A site built from loops poses a mixed chemical problem. Its backbone carbonyls and amides can lie exposed among charged and hydrophobic side chains, and a binder must pay for the water it displaces from each. The target here is a leucine-rich repeat domain-containing protein from Prevotella sp. P5-126, and the binder is a 124-residue nanobody.

Target sequence: MGLKCYTVYNGTKIIGDNAFYISKIESIISPNGLTCIGNAAFCGCANLKEIKLPDTLTEIGEGAFCGCI

Starting nanobody: QVQLVESGGGLVQAGGSLKVSCAASGRTFRIINMAWFRQAPGKEREFVSGINLYGNTKYADSVKGRFTISRDNTKNTVSLQMDSLKPEDTAVYYCAASLNWTRYIIDPNRYDYWGQGTQVTVSS

A model of the two together, with the target as the first chain:
Amino acid sequence: MGLKCYTVYNGTKIIGDNAFYISKIESIISPNGLTCIGNAAFCGCANLKEIKLPDTLTEIGEGAFCGCI
Amino acid sequence: QVQLVESGGGLVQAGGSLKVSCAASGRTFRIINMAWFRQAPGKEREFVSGINLYGNTKYADSVKGRFTISRDNTKNTVSLQMDSLKPEDTAVYYCAASLNWTRYIIDPNRYDYWGQGTQVTVSS
């Protein structure tokens, strides 16, 4: 992913496993209605500053934010 | 909806040790970062220590080497072991939790829930 800011399409329910693995994103806008963030979805996102997690979220996968230091 | 309750504060002599704990209840799976802040009389609330979901820690310079933060995700607790206590550590200690991932863990405005605080008093 070459973009620094990424908007997930409205209506997305799941951010899949490894979706942004080692991505260079600095921010992402989570869609309303998101229910699941997959395993390692943001693992290794060293440039990530913040992610707001919606109230609809019921599952956060193993290692989803691992290495986002 | 998350509720935080601190415990373990008290009076201790300088050089002594004390452990404060914070229990989280409610939608605790949403808690990404947990932290301790403190506020002494007449001063602004200041960051003491923080810990993320994976056990990565950060400490204020004034407490490095003396304080140890730990987190038990099974029990939804965070604890602060305070060794080599000094009179300047006297403060109300507040537990805080963030429901969002952020790298700005020293900024109190990034925390969504706060406990009522527990008093720690260190006599000289």

All structures are predictions, and effects on binding are inferred from those models rather than measured. Residues are numbered sequentially along each chain, not by an antibody scheme. In the starting model, CDR3 lies along target L48 to L53, CDR1 meets target L53 to T58, and CDR2 reaches target G63 to C66. Each variant edits the best binder so far, called the reference, and is compared with it.

The predicted binding outcome for W101->Y, against the starting design, is a gain. In CDR3, W101 packs against target L48, K49, E50, F65 and C68 and shares a backbone hydrogen bond with target I51. Tyrosine keeps all of this and adds a hydrogen bond to the backbone of target L48. A smaller aromatic ring with a polar tip plausibly suits a hydrophobic patch bordered by backbone groups. This variant becomes the reference.

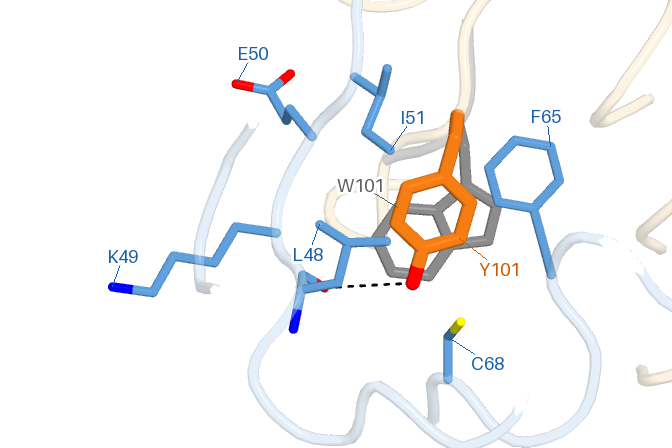
W101->Y with target L48 to I51, F65 and C68, showing the old side chain in gray, the new one in orange and target residues in blue. Dashes in these pictures mark polar contacts in a single prediction; only those that persist from model to model count as bonds in the text.

Relative to the reference, N52->I + N56->D makes the nanobody a better predicted binder. Neither CDR2 asparagine has a steady target contact. I52 now packs against target F65 and I69, while D56 hydrogen-bonds to the backbone of target G67, C68 and I69. Binder Y54 gives up its bonds to target A64 and F65 but reaches I60 and G61. New hydrophobic burial and backbone pairing could both contribute, and both edits are carried forward.

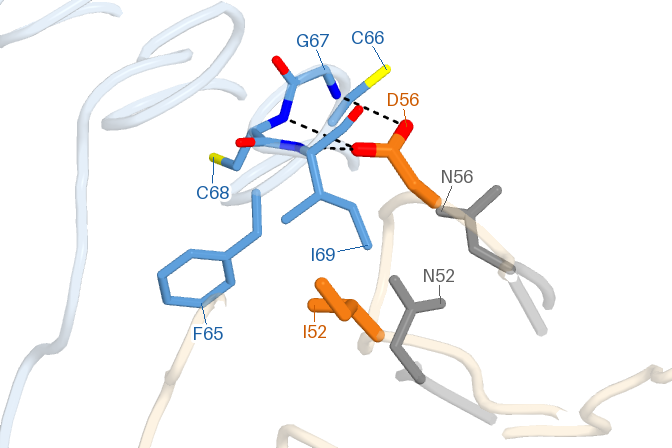
N52->I + N56->D with target F65 to I69.

Once F29->V + Y104->N is introduced, the modelled interaction weakens. In CDR1, F29 rests on target T58, whereas valine only grazes that loop. In CDR3, Y104 lies against target K49 and E50, and asparagine holds no lasting contact. Removing two aromatic surfaces may explain the loss, but their shares cannot be separated. The reference stands.

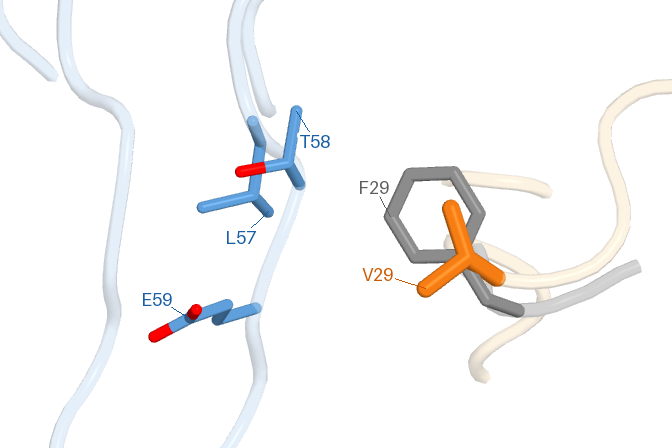
F29->V with target L57, T58 and E59.

In terms of predicted binding, I32->V + Y101->T makes the binder far inferior to the reference. In the reference, I32 of CDR1 packs against target L53 and F65, and Y101 bridges the segment around target K49 to F65 and C68. The variant cannot be placed on the target with confidence, so there are no new contacts to read. Shrinking both side chains probably hollows out the centre of the interface, and the pair is discarded.

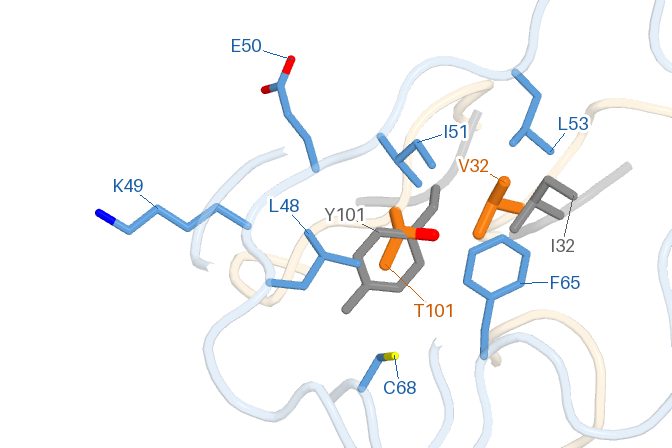
I32->V + Y101->T with target L48 to I51, L53, F65 and C68.

In the model, F29->K + Y54->D helps binding. F29 loses its packing on target T58, and lysine merely brushes target I60. In CDR2, Y54 covers target I60 to G63 and shares a backbone hydrogen bond with C66, whereas aspartate scarcely reaches E62 and G63. The salt bridge from binder R30 to target D55 also disappears. These contacts do not explain the gain, although they show that neither ring is indispensable in this combination. Both edits enter the reference.

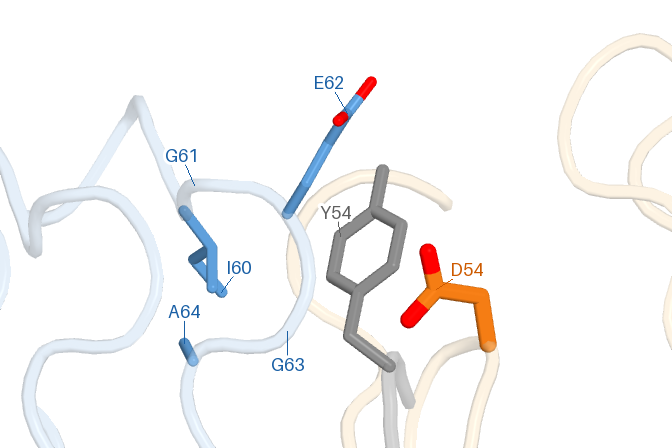
Y54->D with target I60 to A64.

On this prediction, R30->Y + R103->K would make binding much weaker. R30 in CDR1 hydrogen-bonds to the backbone of target L53 and P54, while tyrosine lies instead along target L57 to I60. R103 in CDR3 bonds to the backbone of target A46, L48 and C68, and lysine retains only the A46 bond of these. Arginine's broad guanidinium group can serve several carbonyls at once, which neither replacement seems to reproduce. The reference is unchanged.

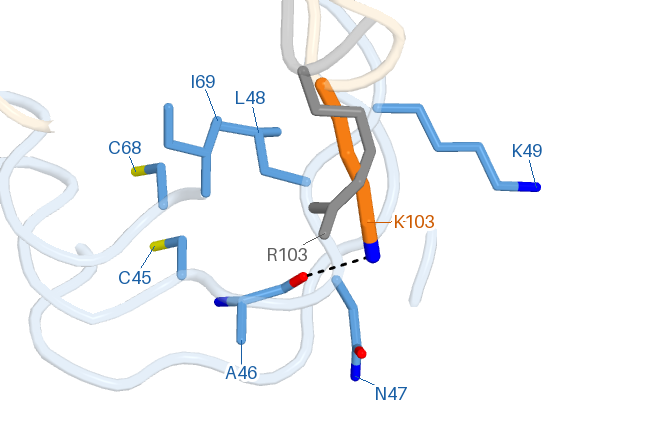
R103->K with target C45 to K49, C68 and I69.

The computed outcome for R27->G + I106->T is a wash. R27 in CDR1 forms a salt bridge and a hydrogen bond with target D55, and glycine forms neither. Position 106 in CDR3 has no steady contact with either side chain. An exposed ion pair may be worth little when water solvates both partners well. Neither edit is kept.

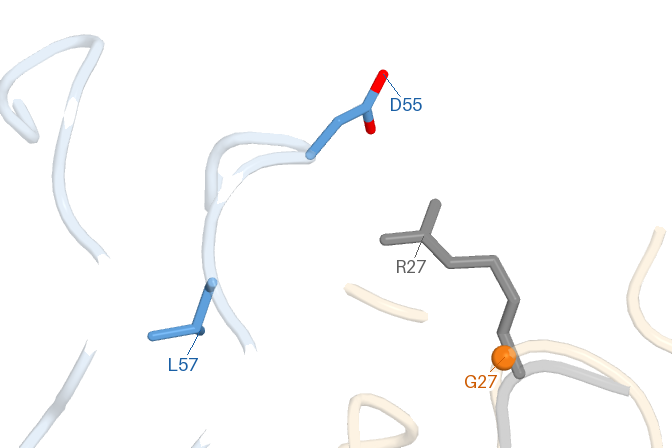
R27->G with target D55 and L57.

Relative to the reference, I52->N yields a poorer predicted binder. Restoring the original asparagine removes the packing on target I69 and leaves only a glancing contact with F65. Binder D56 also loses its hydrogen bonds to target C68 and I69, and new bonds from binder D54 to target A64 and F65 do not compensate. Isoleucine therefore matters in this background, probably by covering I69 and helping to seat D56, and it stays.

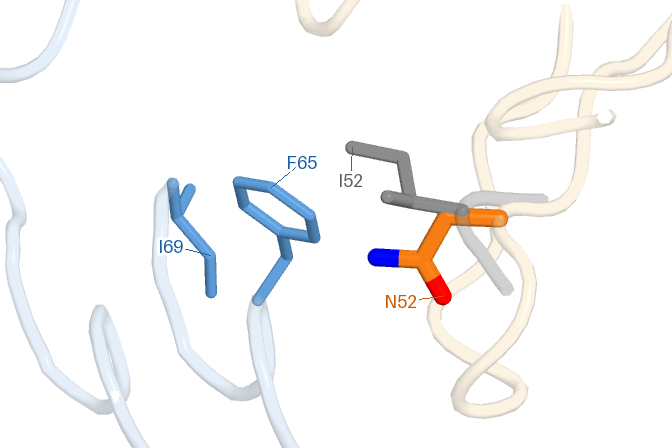
I52->N with target F65 and I69.

With L53->P + R110->L introduced, the predicted interaction weakens sharply. Binder L53 in CDR2 packs against target I60 and F65, and R110 in CDR3 forms a salt bridge with target E50. Neither replacement keeps a steady contact, and binder T102 also loses its hold on E50. Lost hydrophobic cover, lost charge pairing and proline's constraint on the loop are all possible causes. The pair is set aside.

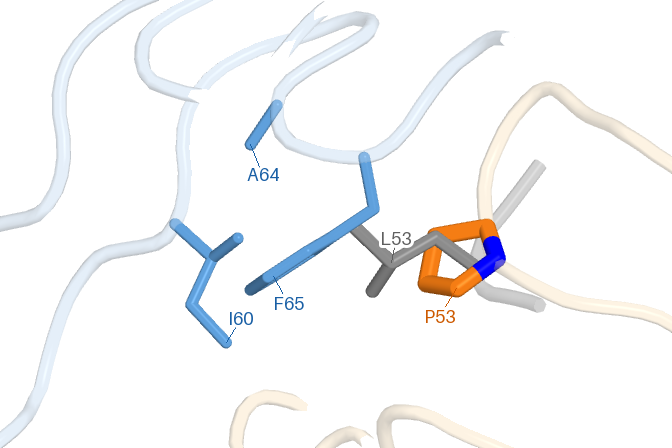
L53->P with target I60, A64 and F65.

As modelled, L53->K + T102->N makes the binder far inferior to the reference. Lysine still packs against target I60 but no longer against F65. T102 in CDR3 packs on and hydrogen-bonds to target E50, whereas asparagine only skims K49 and E50. A charge beside a hydrophobic patch and a loosened grip on E50 could each be costly, and neither edit is retained.

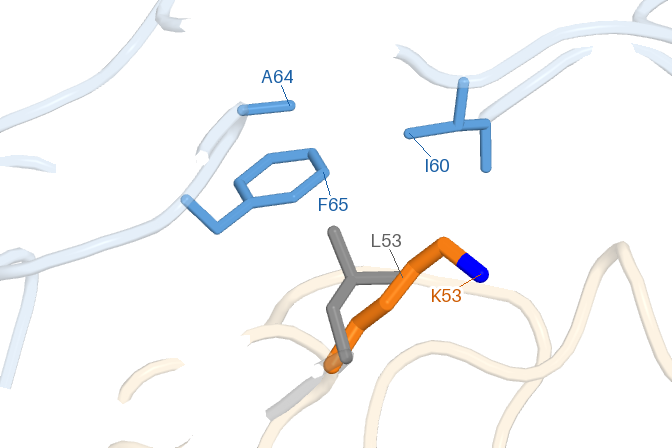
L53->K with target I60, A64 and F65.

The combination L53->F + D54->N is predicted to hurt binding. Phenylalanine makes only faint contact with target F65, giving up leucine's packing there and on I60. N54, unlike the lightly touching aspartate, forms hydrogen bonds to the backbone of target I60, G61, A64 and F65. Added polar contacts thus do not ensure a better design. Every replacement of binder L53 so far loses F65 packing, which suggests that leucine's shape matters, though each comes with a second edit. The reference holds.

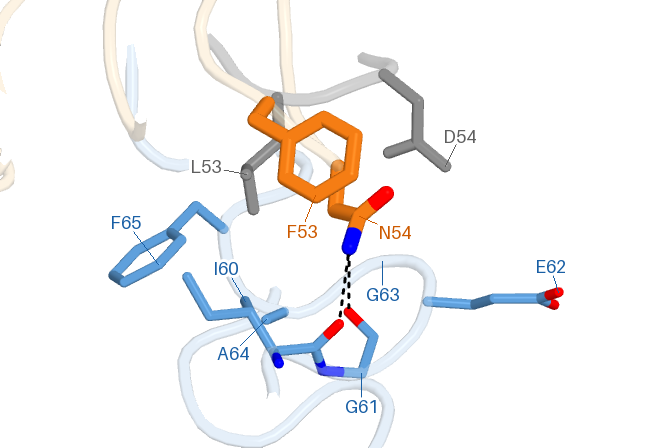
L53->F + D54->N with target I60 to F65.

By this prediction, R30->Y alone would make binding weaker. Tyrosine trades arginine's hydrogen bonds to the backbone of target L53 and P54 for bonds to T58 and E59, and packs as far along as I60. Binder I32 also loses its contact with target F65. The edit is unfavorable in itself, perhaps because it draws CDR1 away from its original anchorage, and R30 remains.

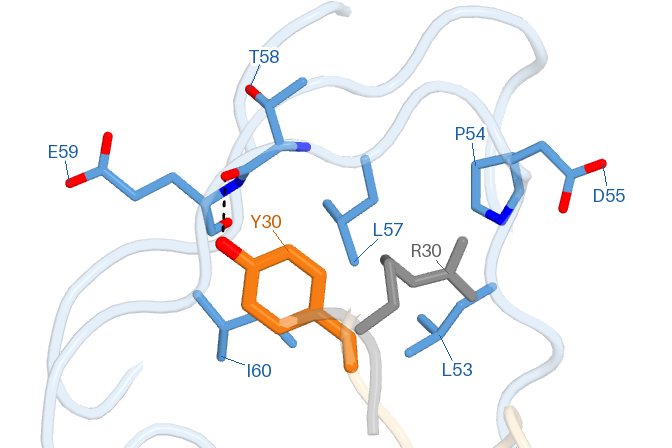
R30->Y with target L53 to D55 and L57 to I60.

The modelled outcome for N100->I + R103->Q is a large loss. In CDR3, isoleucine keeps the packing of N100 on target K52 but loses its hydrogen bond to the backbone of target L53. Glutamine preserves the bonds from position 103 to target A46, L48, K49 and C68, though without a positive charge. The missing bond or the missing charge may be responsible, and the contacts alone hardly account for so steep a fall. Both edits are dropped.

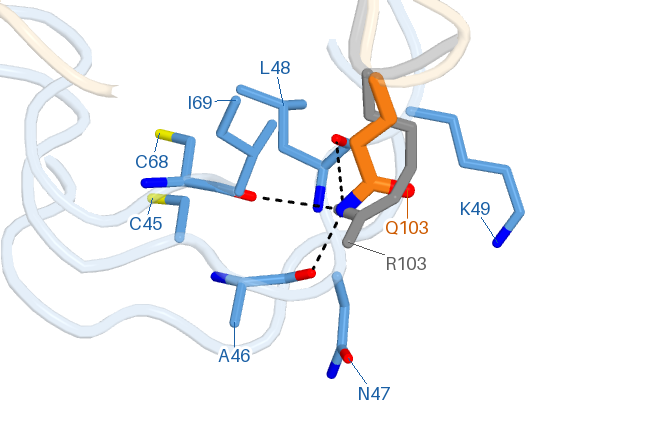
R103->Q with target C45 to K49, C68 and I69.

Relative to the reference, I106->T alone gives an equivalent predicted binder. Neither side chain engages the target steadily. This also suggests that the earlier neutral result for R27->G + I106->T does not conceal two opposing effects. The reference keeps I106.

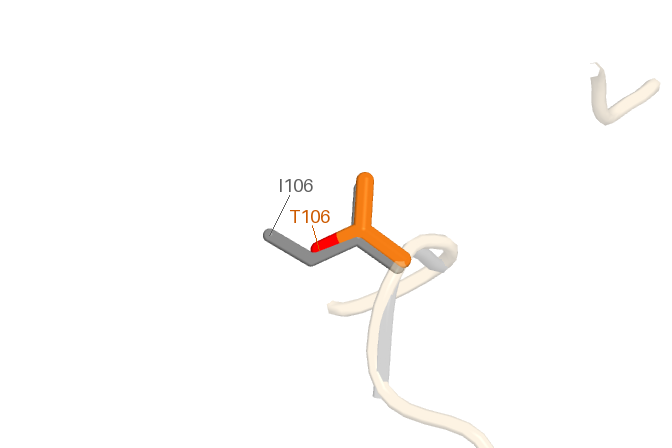
I106->T, with no target residue near enough to be drawn.

Once D107->N is introduced, the computed interaction persists essentially unaltered. This CDR3 position has no steady target contact before or after, and binder R110 merely adds some packing on target E50. The charge at 107 appears to matter little, and the edit is not adopted.

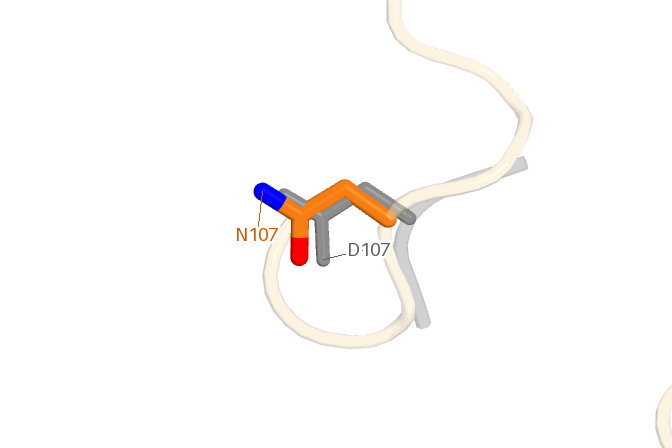
D107->N, with no target residue within drawing range.

In terms of predicted binding, R103->K alone leaves the binder inferior to the reference. Lysine keeps hydrogen bonds to the backbone of target A46, K49 and C68 but loses the one to L48. Charge alone is evidently insufficient, and arginine's wider array of donors probably fits these carbonyls better. R30->Y and R103->K each cause a loss singly, consistent with their larger loss together. R103 is retained.

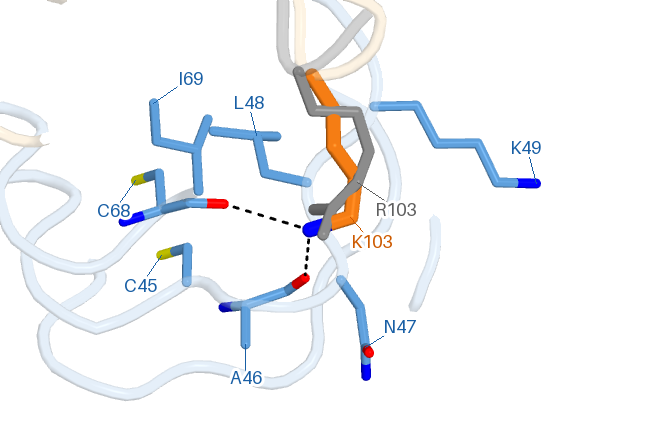
R103->K with target C45 to K49, C68 and I69.

The best design overall carries F29->K + N52->I + Y54->D + N56->D + W101->Y. It is predicted to bind far better than the starting nanobody, although its modelled interface is only moderately confident.

Final nanobody: QVQLVESGGGLVQAGGSLKVSCAASGRTKRIINMAWFRQAPGKEREFVSGIILDGDTKYADSVKGRFTISRDNTKNTVSLQMDSLKPEDTAVYYCAASLNYTRYIIDPNRYDYWGQGTQVTVSS

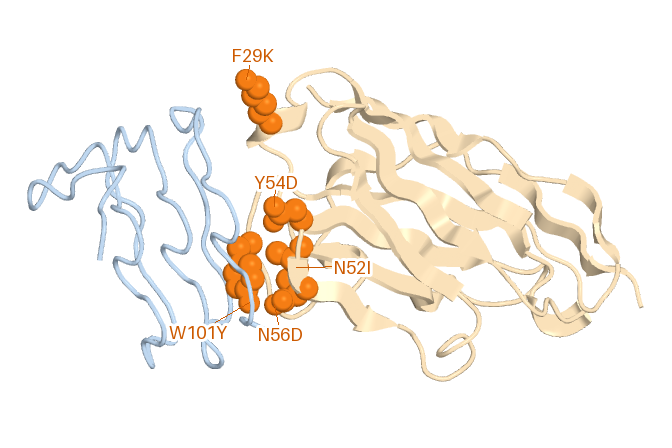
The whole final complex, with the target in pale blue, the binder in pale orange and side chains that differ from the start as orange spheres.

The predictions favor a binder that covers the target's hydrophobic residues while pairing with its exposed backbone. Single edits support tyrosine at binder position 101, against target L48 to I51, F65 and C68, and isoleucine at 52, against target I69. They also support arginine at 30, for the backbone of target L53 and P54, and at 103, for that of A46, L48 and C68.

Evidence from paired edits is less specific. It favors aliphatic I32 and L53 on the binder over target I60 and F65, and hydrogen bonding from binder D56 to target G67 to I69 and from binder N100 to target L53. It also favors keeping binder T102, Y104 and R110 around target E50. Lysine at binder position 29 and aspartate at 54 are favored as a pair for unclear reasons, while 27, 106 and 107 tolerate the changes tried. The models argue against shrinking the central hydrophobic side chains, treating lysine as a substitute for R103, or assuming that additional contacts will make up for the loss of well-placed ones.